Nanobody binding to a DUF1934 domain-containing protein from Erysipelotrichaceae

The nanobody covers a surface of this DUF1934 protein made mostly of beta strands, with a few adjoining loops. The surface mixes aromatic and aliphatic side chains with polar and charged ones. All structures and binding effects described here, however plausible, are computed predictions and have not been measured.

Target sequence: MTPMKVHVKLIQQDLLAKETRIIADTDALLKENRLSYFEGNQYRHDISFLEDEIVLQRRGDFSSLTRISHLGNGTSEVSSPYGVMKLDVQLCDYRQEAGRWMVEYKVMDGTDAASHLRLIWEIVYPA

Starting nanobody (VHH): QVQLQESGGGLVQAGGSLRLSCKASGIIRYFGKLTWYRQAPGKERELVALIHMFGVTETVDSVKGRFTISRDNVQNTVYLEMNNLKPEDTAVYYCNAFSVFSLSDYWGQGTQVTVSS

Folding the sequences together gives this model.
């Protein structure tokens, strides 16, 4: 299946820092349930809402692979040329609708949240 | 909110030493990079030193051997030990933290370092 060109606006709500930012507002490629785009010139993102899990992949000077089961457990692996770190992830909520994908999750350090993010992709399809 | 608070700046004679501190309100172990920048009057802000989340450090050539960056992950504090200070080190020093989770940079307000002859 040929990828479809769409427009994506990624809104990040950092619930620990209580900040909202637009991370990307750009053209993207959508193939099946995989959304691919660049954040600026630095990071390639590949986002998949699959049957049993959500996969968030970012490649750059710091790469990450976050896999979150719909059952609520997951992992996030952060890597660089100097090392790799793996952390547990807890799913808080997710939605996948035409034009809007959302996931909310926590990255855990023991019982403490190291990060708590809600990511919202607003997707505009071609006419 | 991730807040960064620098301290330890001041006036010092050439050849002297200072230690800058940057206390974070968050867990610094998970910032991909913790960086000290400086900006002298009328000049562009420049990188001085950084410490990578896995412990690797980098310093610019002009301060190499004189400045050392380090961190304390328990106290959530990053340090810049500055030795053999020179008048050209006079600047406002800024702490910066980059989160690998939020992909965001956070900045302190800066601390003044003045090195007299």
């Amino acid at each position: 299946m040929t990828p479809m060109k769409v427009h994506v606006k990624l809104i990040q709500q950092d619930l620990l820092a209580k900040e909202t930012r637009i991370i990307a507002d750009t053209d993207a490629l959508l193939k099946e349930n995989r959304l691919s785009y660049f954040e600026g010139n630095q990071y390639r993102h590949d986002i998949s809402f699959l049957e049993d899990e959500i996969v968030l992949q970012r490649r750059g000077d710091f790469s990450s692979l976050t896999r979150i089961s719909h059952l609520g457990n997951g992992t996030s692996e952060v890597s660089s040329p100097y090392g790799v770190m793996k952390l547990d992830v807890q799913l808080c909520d997710y939605r996948q609708e035409a034009g809007r994908w959302m996931v909310e999750y926590k990255v855990m350090d023991g019982t403490d949240a190291a990060s708590h993010l809600r990511l919202i992709w607003e997707i505009v399809y071609p006419a | 909110q991730v807040q960064l608070q620098e301290s330890g700046g001041g006036l010092v004679q050439a050849g002297g030493s200072l230690r800058l501190s940057c206390k974070a309100s968050g867990i610094i172990r998970y910032f991909g990079k913790l960086t000290w920048y400086r900006q002298a009057p009328g000049k562009e802000r420049e990188l001085v030193a950084l410490i990578h989340m896995f412990g690797v450090t980098e310093t610019v050539d002009s301060v190499k051997g004189r400045f050392t960056i380090s961190r304390d992950n328990v106290q959530n504090t990053v340090y810049l030990e500055m030795n053999n200070l020179k008048p050209e080190d006079t600047a406002v020093y800024y702490c910066n933290a980059f989160s690998v989770f939020s992909l965001s940079d956070y900045w302190g307000q800066g601390t003044q370092v003045t090195v007299s002859s």

Numbering is sequential along each chain, with no antibody scheme. At the start, CDR1 meets target M85, L87, D109 and A114, while CDR2 lies against the target's loop residues F62 and Y82. CDR3 reaches from target F62, V78 and V107 to the polar Q12, D14, R21 and R58. Mutations are always in the binder, and each mutant is made from and compared with the incumbent, the best design so far.

For F98L/Y106L, in CDR3, predicted binding deteriorates relative to the incumbent. Binder F98 rests against target F62, whereas the smaller leucine loses that contact and only grazes target Y43. Binder Y106 hydrogen-bonds to target D14, which leucine cannot do. Either loss could be responsible, and both mutations are dropped.

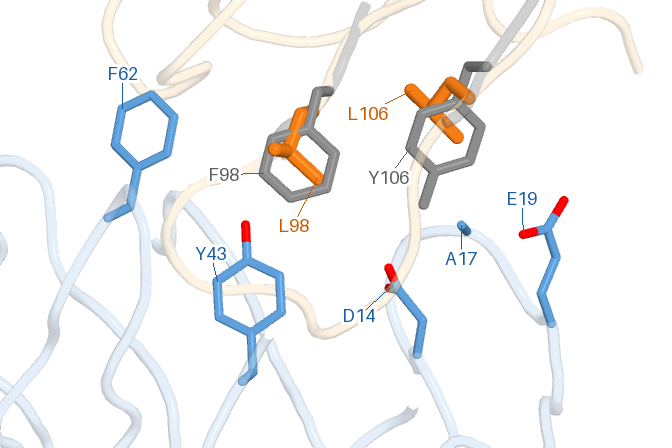
F98L/Y106L near target D14, Y43 and F62, with old side chains in gray, new ones in orange and target residues in blue. Dashes in these pictures mark polar contacts in a single prediction; a bond that most other predictions lack is treated as absent in the text.

Think of F54N/F101E as a downgrade to predicted binding. In CDR2, F54 spreads across target Y82, G83, V84 and M85; asparagine reaches only Y82, hydrogen-bonding to its backbone. In CDR3, F101 leaves target V107 and S115, and the glutamate bonds instead to target R58, S76 and Y105. Binder K33, H52 and M53 also lose hold of target F62. The new hydrogen bonds apparently do not repay the lost nonpolar contact, and the starting design stays.

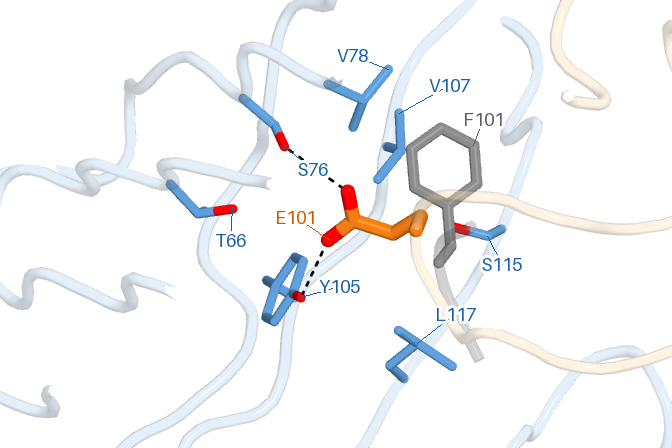
F101E with target S76, V78, Y105, V107 and S115.

In the presence of V56P/S102T, modelled binding appears essentially unaffected. Proline at CDR2 position 56 leans on target Y82 as valine does. Threonine at CDR3 position 102 keeps serine's backbone hydrogen bond to target Q12 and adds some packing against it. Neither mutation is kept.

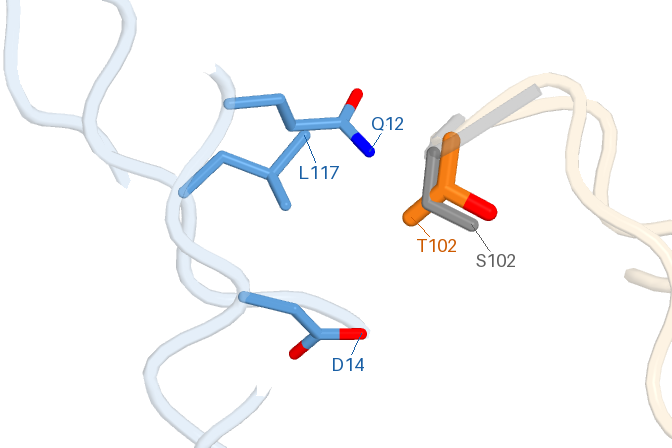
S102T with target Q12, D14 and L117.

With F101Y, predicted binding deteriorates sharply. The tyrosine still touches target V107, but trades S115 for V78 and L87. The only chemical difference is a hydroxyl, which finds no hydrogen-bond partner on the target. This largely nonpolar site probably accommodates polar groups poorly, a reading that also fits the earlier glutamate. F101 stays.

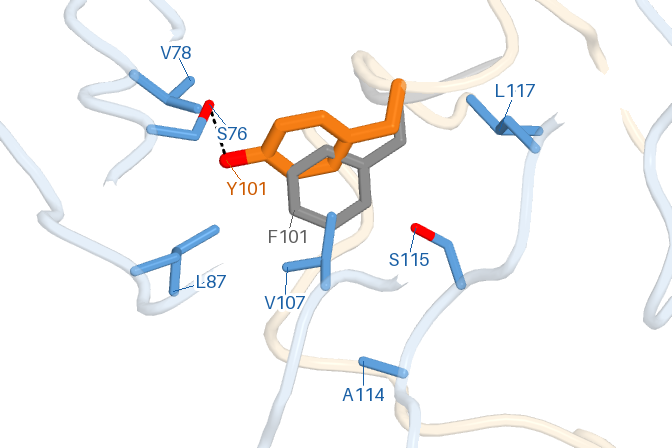
F101Y with target V78, L87, V107 and S115.

Y106N counts as a neutral mutation for predicted binding and is not adopted. The hydrogen bond to target D14 disappears, and asparagine makes no lasting contact in its place. That bond therefore seems dispensable, which points to F98L as the likelier liability in F98L/Y106L.

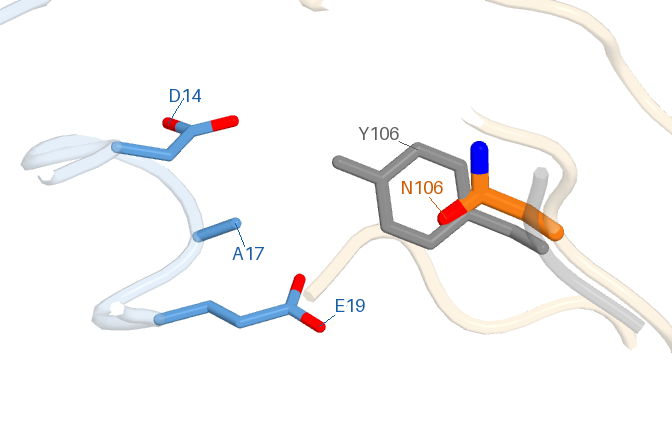
Y106N with target D14, A17 and E19.

With S104R/D105E in CDR3, modelled binding appears enhanced. Binder S104 hydrogen-bonds to target R21; the longer arginine forms a salt bridge with target E19 and lies along R21, despite their like charges. Binder D105 only brushes R21, and E105 has no consistent partner. Meanwhile binder F101 gains target A114, and binder Y106 switches from D14 to E19. The salt bridge is the most plausible source of the gain, although it is not tested alone. This mutant becomes the incumbent.

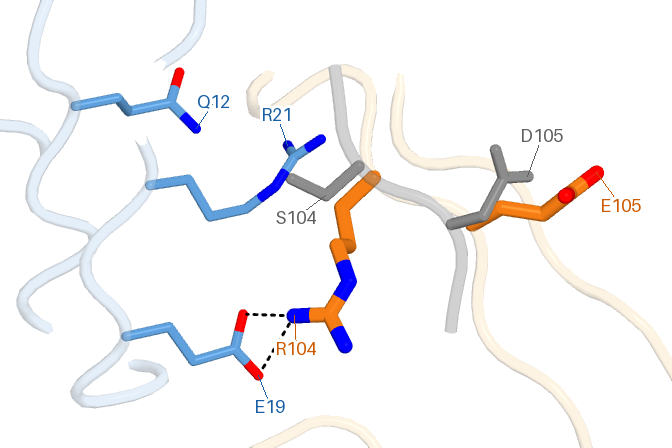
S104R/D105E with target Q12, E19 and R21.

For V100D/L103Y, also in CDR3, predicted binding falls far below the incumbent's. Binder V100 sits against target F62 and V78, with a backbone hydrogen bond to target R58. Aspartate makes a salt bridge with R58 but puts a charge beside those same nonpolar residues. Tyrosine at 103 keeps leucine's contact with R58, loses target Y43 and adds a backbone bond to target R21. Binder K33 gains a salt bridge with target D61, but F98 loses target F62, and F101 shifts from target A114 and S115 toward S76 and V78. Burying the charge or fitting the larger ring may cost more than the salt bridges return. Both mutations are dropped.

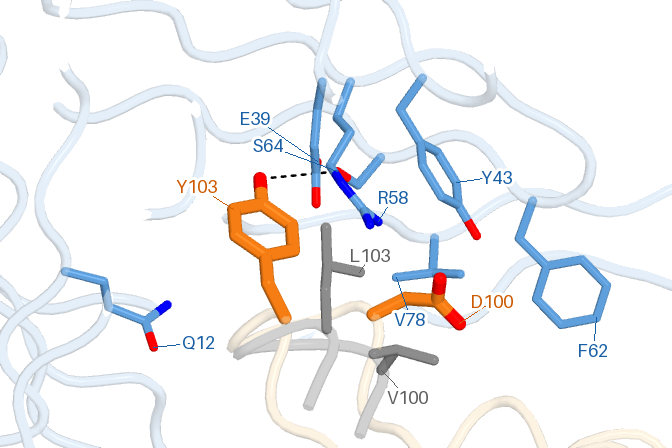
V100D/L103Y with target Y43, R58, F62 and V78.

Y30F/G32N, in CDR1, amounts to a large downgrade in predicted binding. Phenylalanine preserves the contacts of Y30 with target M85, L87, D109 and A114, but lacks the hydroxyl that bonds to D109. Asparagine presses against target F62, which glycine hardly reaches, and binder M53 loses its own contact there. Binder V100 also loses its bond to target R58. The missing hydroxyl and crowding around F62 are both possible causes, and the incumbent stands.

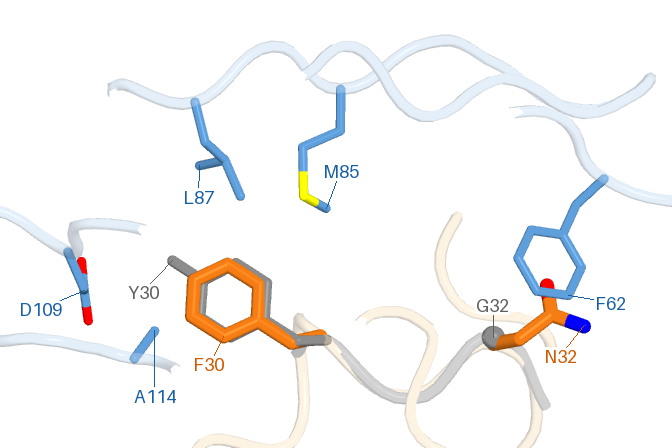
Y30F/G32N with target F62, M85, L87, D109 and A114.

In the presence of S102N, computed binding appears about the same. In the incumbent, the backbone of S102 bonds to target Q12 and R21. Asparagine keeps the Q12 bond and exchanges R21 for a hydrogen bond to target D14, apparently an even trade. It is not carried forward.

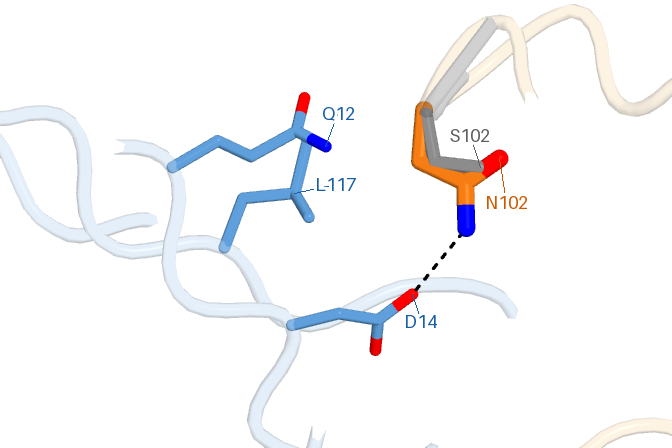
S102N with target Q12, D14 and L117.

For S102T/L103G, predicted binding persists more or less unchanged. Threonine retains the backbone bonds to target Q12 and R21. Glycine gives up leucine's packing against target Y43 and R58, and binder Y106 loses its bond to target E19. Either the leucine contributes little or the threonine offsets its removal. The incumbent stays.

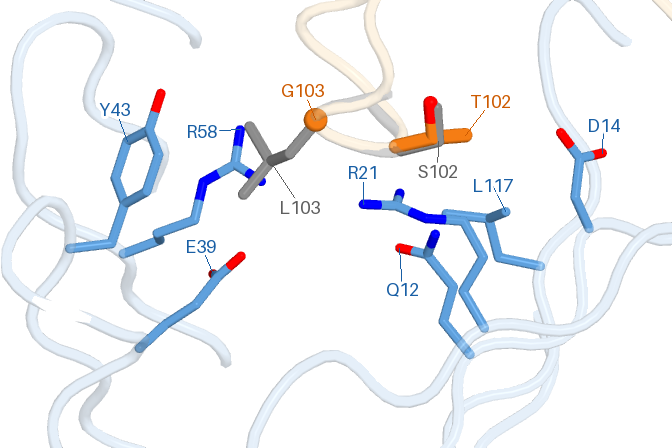
S102T/L103G with target Q12, R21, Y43 and R58.

Think of I27H/M53L as a major downgrade to modelled binding. CDR1 position 27 only skims target D109 with either side chain. In CDR2, M53 fits against target F62 and M85, while the shorter, branched leucine scarcely reaches them. Binder F101 also loses target A114, and Y106 loses target E19. The contacts make M53L the stronger suspect, but I27H cannot be cleared, and both are discarded.

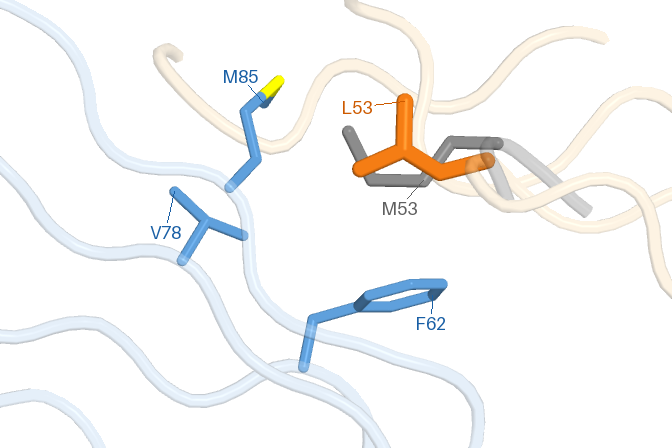
M53L with target F62, V78 and M85.

With S102T alone, predicted binding appears enhanced, and the mutant becomes the incumbent. Threonine, with its extra methyl, nestles against target Q12, although this model lacks serine's backbone bonds to Q12 and R21 and the bond from binder Y106 to target E19. The contacts do not readily explain the gain. The earlier neutral results with S102T may mean that V56P and L103G masked a benefit, or that the benefit depends on context.

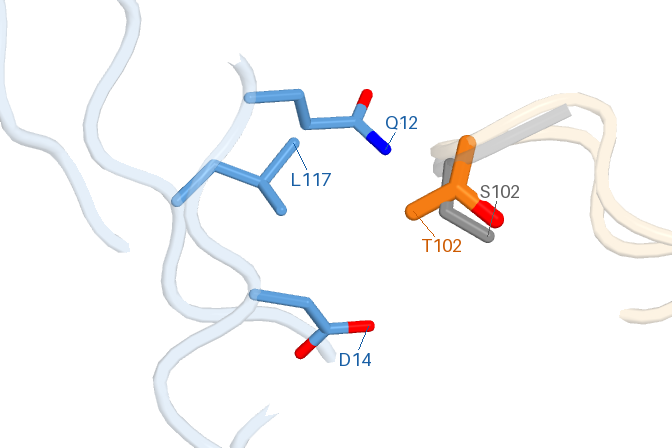
S102T with target Q12, D14 and L117.

For R29K/E105D, predicted binding holds roughly level. Lysine in CDR1 preserves the salt bridge from R29 to target D109, suggesting that either positive side chain serves. Binder position 105 has no stable target contact with either acid. The incumbent keeps R29 and E105.

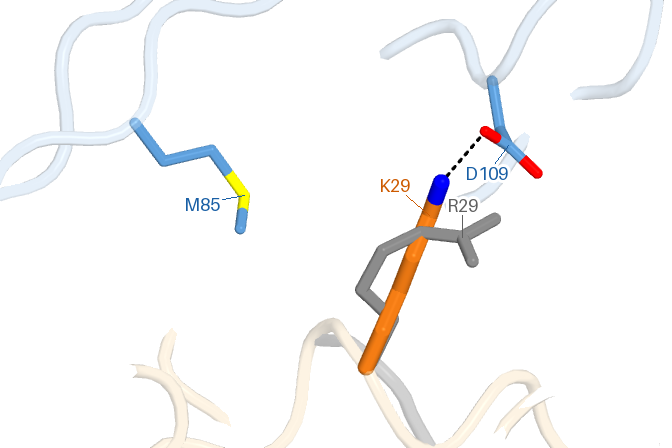
R29K with target M85 and D109.

E58F/L103T is an upgrade to predicted binding and becomes the incumbent. Binder E58, in CDR2, just grazes target Y82, and phenylalanine there makes no persistent contact. Threonine at 103 keeps leucine's contacts with target Y43 and R58, and adds packing and a hydrogen bond with target E39. Binder F98 gains target Y43, and the backbone of T102 bonds to target Q12 and R21. A small hydroxyl-bearing residue plausibly suits this partly charged spot, though a contribution from E58F cannot be excluded.

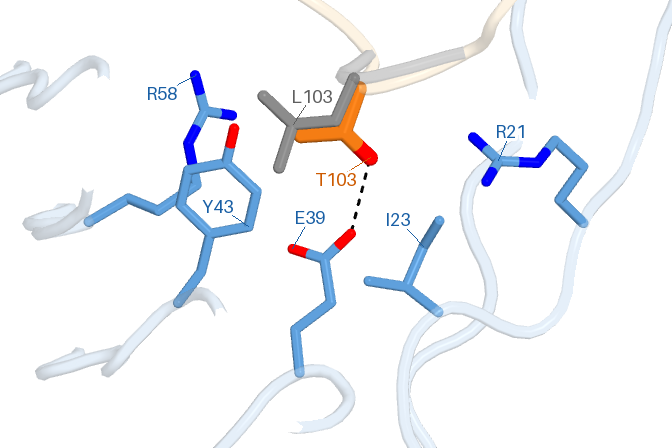
L103T with target E39, Y43 and R58.

In the presence of G32E/F54T, modelled binding appears greatly diminished. Glutamate at 32 moves against target F62, while binder K33 and M53 lose contact with it and Y30 loses target M85. Threonine at 54 bonds to the backbone of target Y82 and touches G83, but covers much less than the phenylalanine ring. The pattern echoes both G32N and F54N, so either mutation could be costly. Neither is kept.

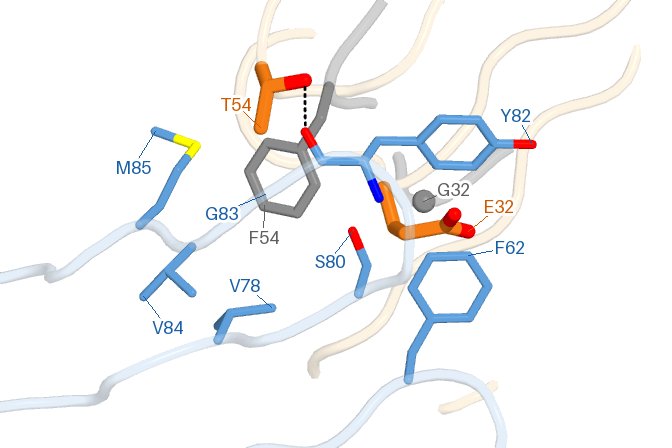
G32E/F54T with target F62, Y82, G83, V84 and M85.

The best design overall carries E58F/S102T/L103T/S104R/D105E. It is predicted to bind far better than the starting nanobody, and its interface is modelled with confidence.

Final nanobody: QVQLQESGGGLVQAGGSLRLSCKASGIIRYFGKLTWYRQAPGKERELVALIHMFGVTFTVDSVKGRFTISRDNVQNTVYLEMNNLKPEDTAVYYCNAFSVFTTREYWGQGTQVTVSS

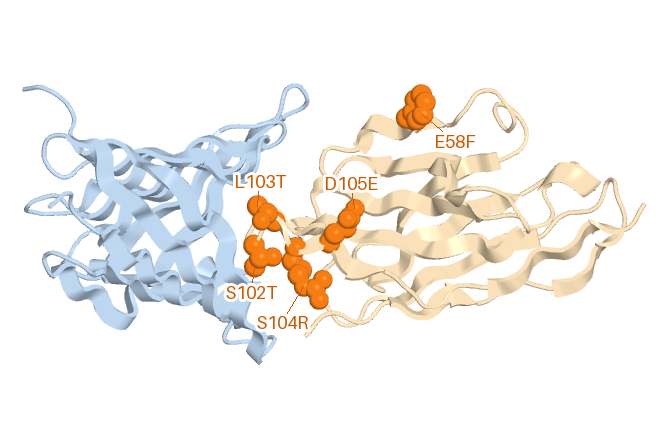
The final complex, with the target in pale blue, the binder in pale orange and side chains that differ from the start as orange spheres.

Against this target, the predictions favor a largely nonpolar core. Binder M53, F98 and V100 gather around target F62, along with K33 and H52. Binder F54 covers target Y82 through M85, and Y30 lies over target M85 and L87 while bonding to D109. The clearest single requirement is binder F101, beside target L87, V107 and A114, where even an added hydroxyl is heavily penalized.

At the polar parts of the surface, the predictions favor a positive side chain at binder position 29 for target D109, threonine at 102 against target Q12, threonine at 103 for target E39, and arginine at 104 for target E19. Binder positions 105 and 106 seem permissive. The changes to avoid are polar or charged residues at 54, 100 and 101, leucine at 53 or 98, loss of the hydroxyl at 30, and replacement of G32 by a larger residue. Except at 101, these warnings rest on paired mutations. In these models, new hydrogen bonds and salt bridges do not rescue a mutant that disturbs the packing around target F62.